# Nanobody substitutions against a DUF4258 domain-containing protein

The target is a DUF4258 domain-containing protein from Acidobacteriota.

Target sequence: MPTILSRIKQKVRAGNFVISGHCQDELENDFLSVSDAVKAILNASEFDKLTDDETHVRYVLYGEARDGRALDVIVMIHQGTVILKTAYESDS

Starting nanobody, numbered sequentially: QVQLVESGGGLVQAEGSLRLSCLVSGDFGRGYLMGWYRQAPGKQREFVARITSDGTTKYADSVRGRFTISKDNSKKTLYLQMGSLQPEDTAVYYCRLLSDNVYWGQGTQVTVSS

All structures and binding effects described here are computed, not measured.

## 1. Candidate L33S/R50Y

L33S/R50Y ranks far below the starting nanobody, the initial parent sequence, and yields no reliable pose. In the parent, CDR1 residue L33 rests against target D48, while CDR2 residue R50 forms salt bridges with target E46 and D48 and a hydrogen bond with target Y62. Tyrosine cannot replace that charge pairing, a plausible cause, although either substitution could contribute.

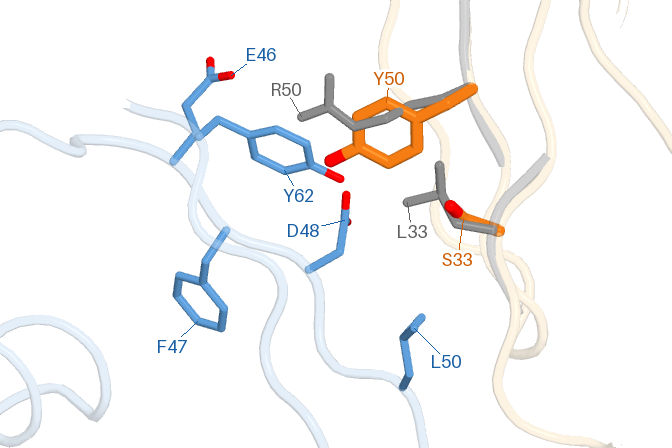
L33S/R50Y overlaid on the parent's pose, with old side chains in gray, new ones in orange and target E46, F47, D48, L50 and Y62 in blue. Each close-up shows one of several predicted models, with close polar atoms joined by dashes; the discussion ignores those that don't recur across predictions.

## 2. Candidate R30S

R30S underperforms the parent sequence in silico. In CDR1, arginine only grazes target T51 and D52, whereas serine hydrogen-bonds to the D52 backbone. Framework W104, however, loses its hydrogen bond to the target S92 backbone. Removing a positive charge near an acidic residue may also carry a cost.

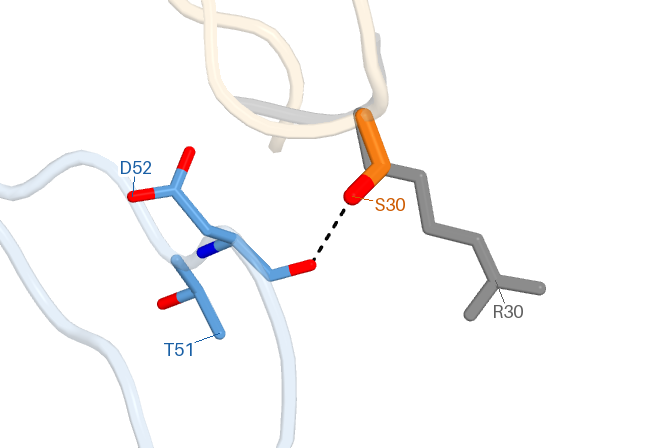
R30S beside target T51 and D52.

## 3. Candidate R30S/V102A

R30S/V102A ranks level with the parent sequence, which is retained. S30 now bonds to both the backbone and side chain of target D52, and alanine preserves the contact of CDR3 position 102 with target Y88. Binder G31, L33 and Y37 gain contacts with target D52, L50 and S90, respectively, while the W104 bond is again lost. V102A appears to offset the cost of R30S.

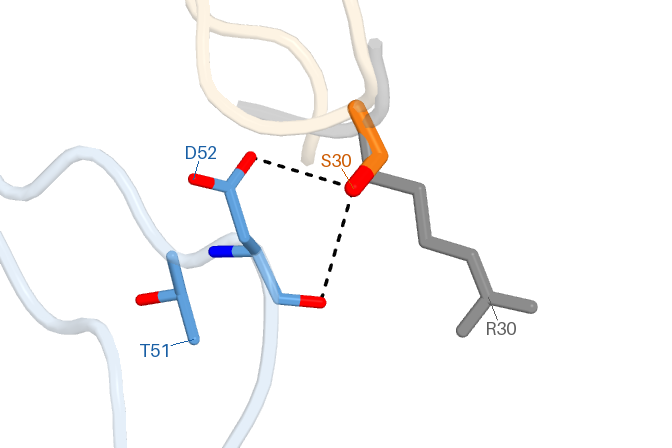
R30S in the double variant, with target T51 and D52.

## 4. Candidate L33I/D100R

L33I/D100R is computed to be unfavorable. Isoleucine extends the contacts of position 33 from target D48 to L50 and V60, but binder L98 loses target I74. In CDR3, D100 lies at the margin of target R58 and Y88, and its replacement brings a like charge near R58. Repulsion may outweigh the added packing, though the substitutions are not separated.

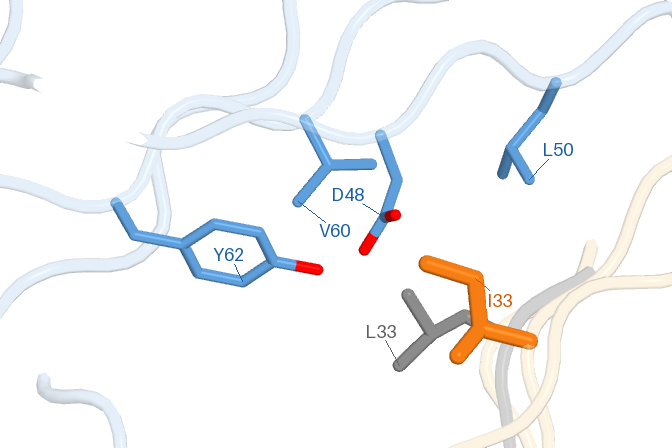
L33I among target D48, L50, V60 and Y62.

## 5. Candidate Y32L/V102Y

Y32L/V102Y underperforms by a wide margin in silico, with no dependable model of the complex. In the parent sequence, CDR1 residue Y32 skims target L50 and V102 lies against target Y88. Losing the ring at 32 or adding one at 102 could each be responsible.

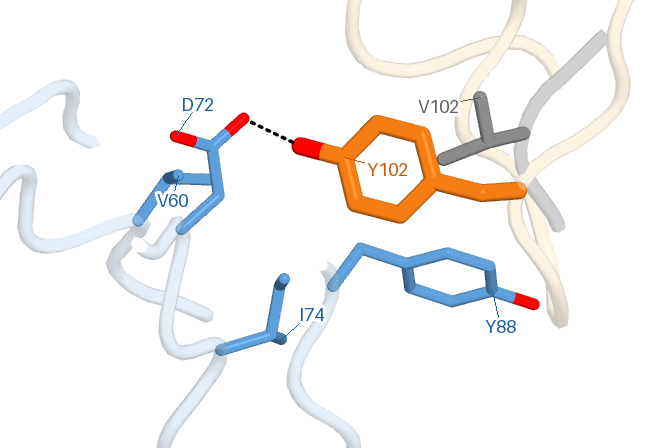
V102Y with target V60, D72, I74 and Y88.

## 6. Candidate G31P/L33F

G31P/L33F ranks far lower than the parent sequence, and its placement on the target is uncertain. The parent's G31 backbone hydrogen-bonds to target R58. Proline may prevent the loop conformation this requires, and phenylalanine may be too large for the space L33 occupies beside target D48.

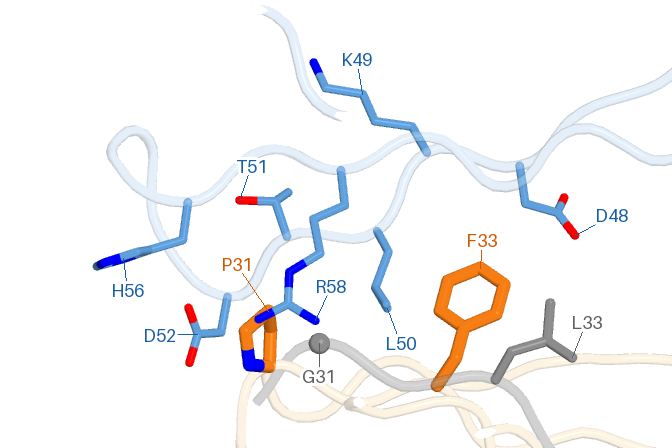
G31P/L33F with target D48, K49, L50, T51, D52, H56 and R58.

## 7. Candidate V102W

V102W is computed to be unfavorable. Tryptophan keeps the contact with target Y88 and reaches target D72, but binder W104 loses its bond to target S92. Because D72 is the salt-bridge partner of binder R96, the large ring may crowd a charged pair.

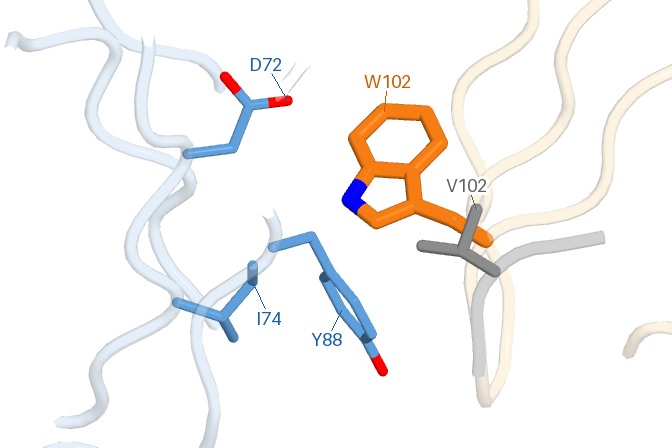
V102W near target D72, I74 and Y88.

## 8. Candidate Y32N/D100N

Y32N/D100N ranks below the parent sequence. Both asparagines remain peripheral, N32 near target L50 and N100 near target R58, so the contacts explain little. The loss of an aromatic ring or of a negative charge near R58 could matter.

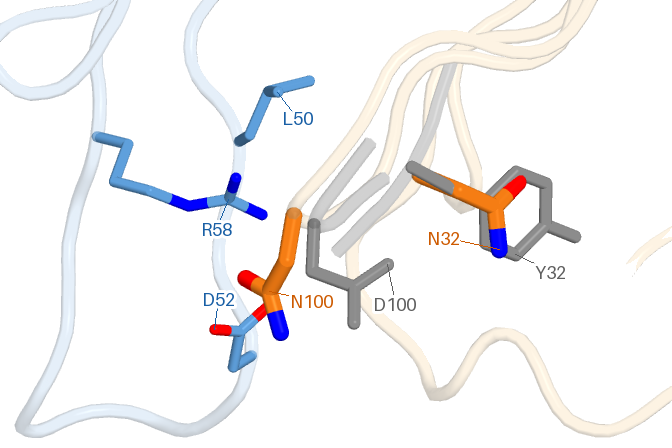
Y32N/D100N with target L50, D52 and R58.

## 9. Candidate T57I/N101G

T57I/N101G outperforms the parent sequence in silico and replaces it. CDR2 position 57 has no persistent target contact before or after. In CDR3, N101 brushes target H22 and Y88, and glycine only Y88. Framework Y37 gains contact with target S90, while binder L98 loses target I74 and W104 loses its bond to target S92. These changes do not account for the gain, although glycine may ease the CDR3 turn.

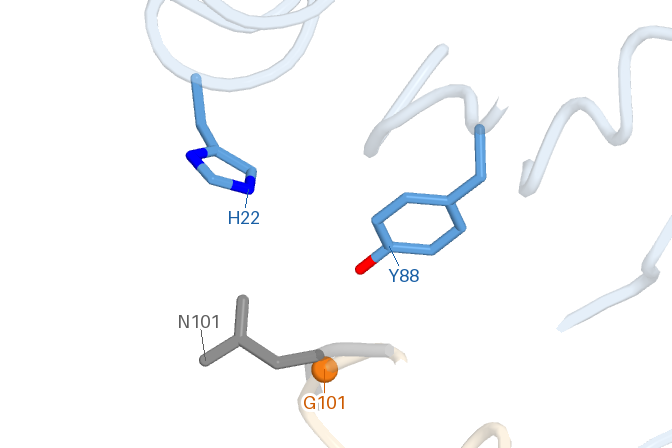
N101G beside target H22 and Y88.

## 10. Candidate G31L/S99T

G31L/S99T is computed to be strongly unfavorable and gives no trustworthy pose. Both G31 and CDR3 residue S99 hydrogen-bond to target R58 through their backbones in the parent sequence. Larger side chains may disturb that geometry, and both replacements of G31 occur in candidates that rank far lower.

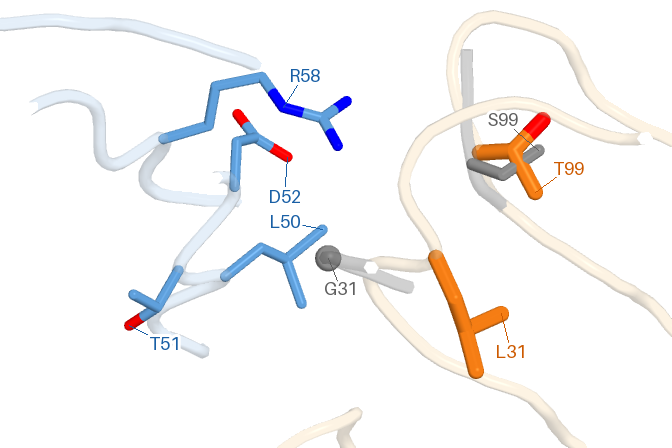
G31L/S99T overlaid on the parent's pose, with target L50, T51, D52 and R58.

## 11. Candidate T52R

T52R alone ranks far below the parent sequence, leaving the binding mode unresolved. CDR2 residue T52 sits against target D48 and L50. Although arginine could in principle pair with D48, it is probably too long for this site and adds a positive charge close to binder R50.

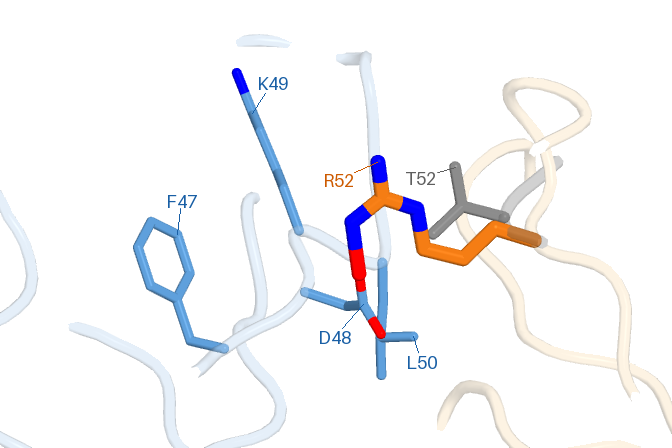
T52R with target F47, D48, K49 and L50.

## 12. Candidate V102A

V102A is computed to be neutral and is not carried forward. Alanine still meets target Y88, suggesting that valine's extra bulk is dispensable. Binder L98 regains target I74 and framework R45 bonds to the target S92 backbone, while CDR2 residue K58 loses its salt bridge with target E46.

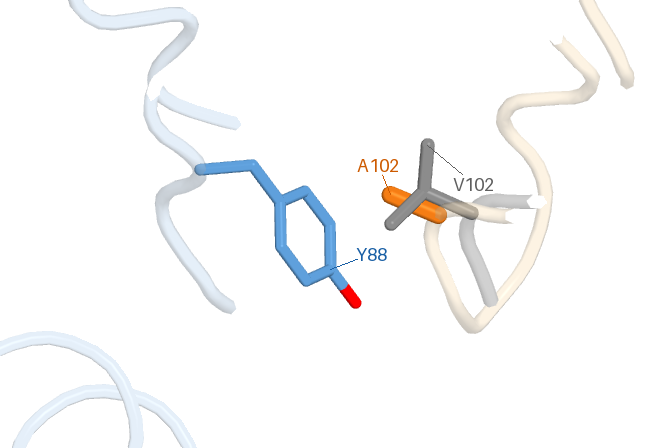
V102A beside target Y88.

## 13. Candidate L33V

L33V ranks higher and becomes the parent sequence. Leucine contacts the charged target D48, whereas the shorter valine lies against the nonpolar target L50, a better chemical match. Binder L98 also recovers target I74. Isoleucine reaches L50 too in candidate 4, but there the I74 contact is lost and D100R confounds the comparison.

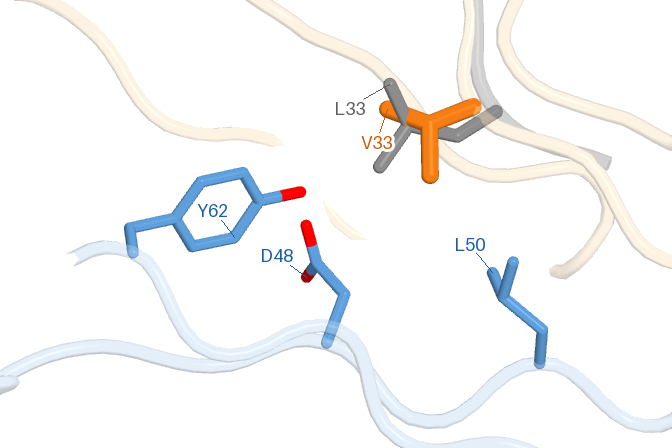
L33V among target D48, L50 and Y62.

## 14. Candidate Y32R

Y32R severely underperforms the parent sequence in silico. Either side chain only skims target L50, yet framework R45 loses both its packing and its backbone hydrogen bond with target D91. The local contacts do not explain this. With the leucine and asparagine candidates also ranking lower, tyrosine may support the shape of CDR1.

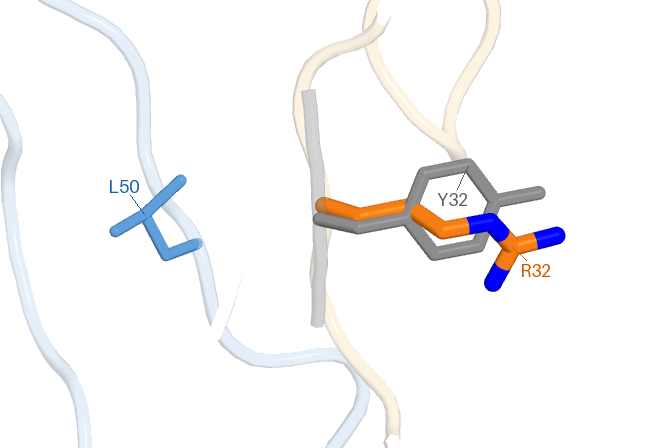
Y32R beside target L50.

## 15. Candidate K58S/V102S

K58S/V102S is computed to be favorable and is adopted as the parent sequence. By this stage K58 no longer holds a stable salt bridge with target E46, so serine sacrifices no lasting contact. S102 stays against target Y88, and framework Q44 gains contact with target D91. A small polar residue may suit position 102, but neither substitution can be credited alone.

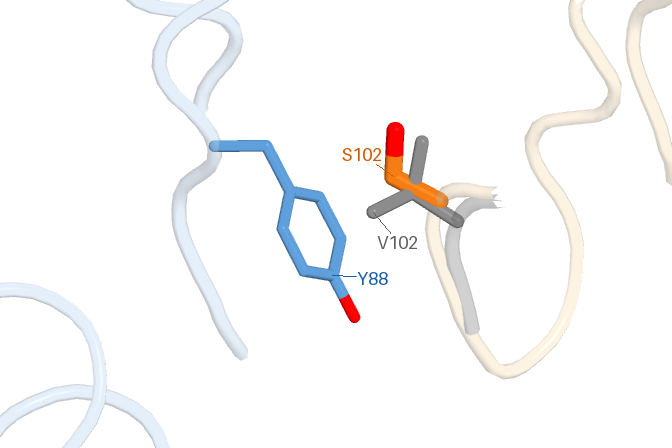
V102S beside target Y88.

## 16. Candidate R96K/D100N

R96K/D100N ranks lower, so the parent sequence stands. Lysine preserves the CDR3 salt bridge with target D72, and N100 remains at the edge of target R58 and Y88. However, binder Y37 and Q44 lose target S90 and D91, respectively. Lysine's narrower hydrogen-bonding capacity or the neutralization of D100 could be responsible.

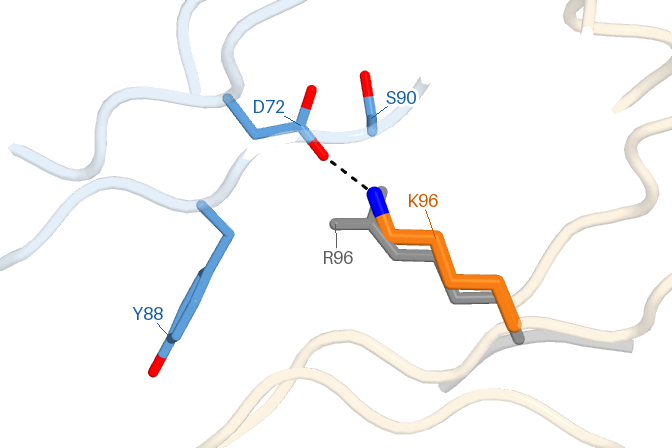
R96K with target D72, Y88 and S90.

## Final design and target preferences

The best design, L33V/T57I/K58S/N101G/V102S, ranks far above the starting nanobody and has a confidently predicted interface.

Final sequence: QVQLVESGGGLVQAEGSLRLSCLVSGDFGRGYVMGWYRQAPGKQREFVARITSDGTISYADSVRGRFTISKDNSKKTLYLQMGSLQPEDTAVYYCRLLSDGSYWGQGTQVTVSS

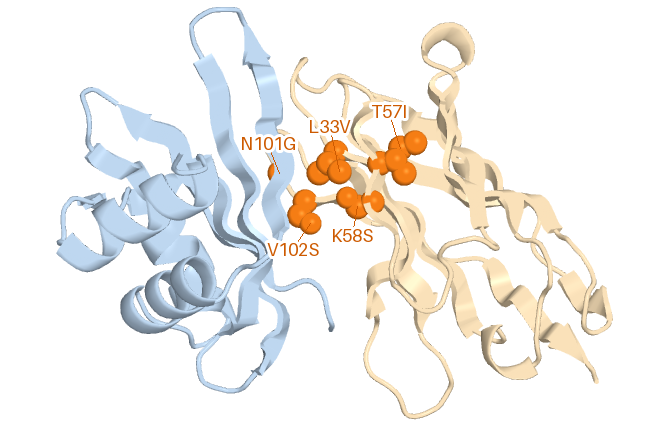
The final complex, with the target in pale blue, the binder in pale orange and substituted side chains as orange spheres.

The predictions favor a binder that meets the target's acidic strands with arginines: R50 for target E46 and D48, and R96 for target D72. Nonpolar L98 covers target V60, I74 and Y88, while the backbones of G31 and S99 engage target R58. Framework Y37, Q44, R45 and W104 hold target S90 and D91, although these four and L98 are never varied.

Around these contacts, the predictions favor compact side chains: glycine at 31, valine at 33, threonine at 52 and a small residue at 102. They also support keeping Y32 and D100 despite their marginal contacts, though D100 is only changed alongside other substitutions. They argue against arginine at 32 or 52, serine alone at 30, aromatic bulk at 102 and, less conclusively, any replacement of G31 or R50. Additional contacts do not by themselves improve predicted binding.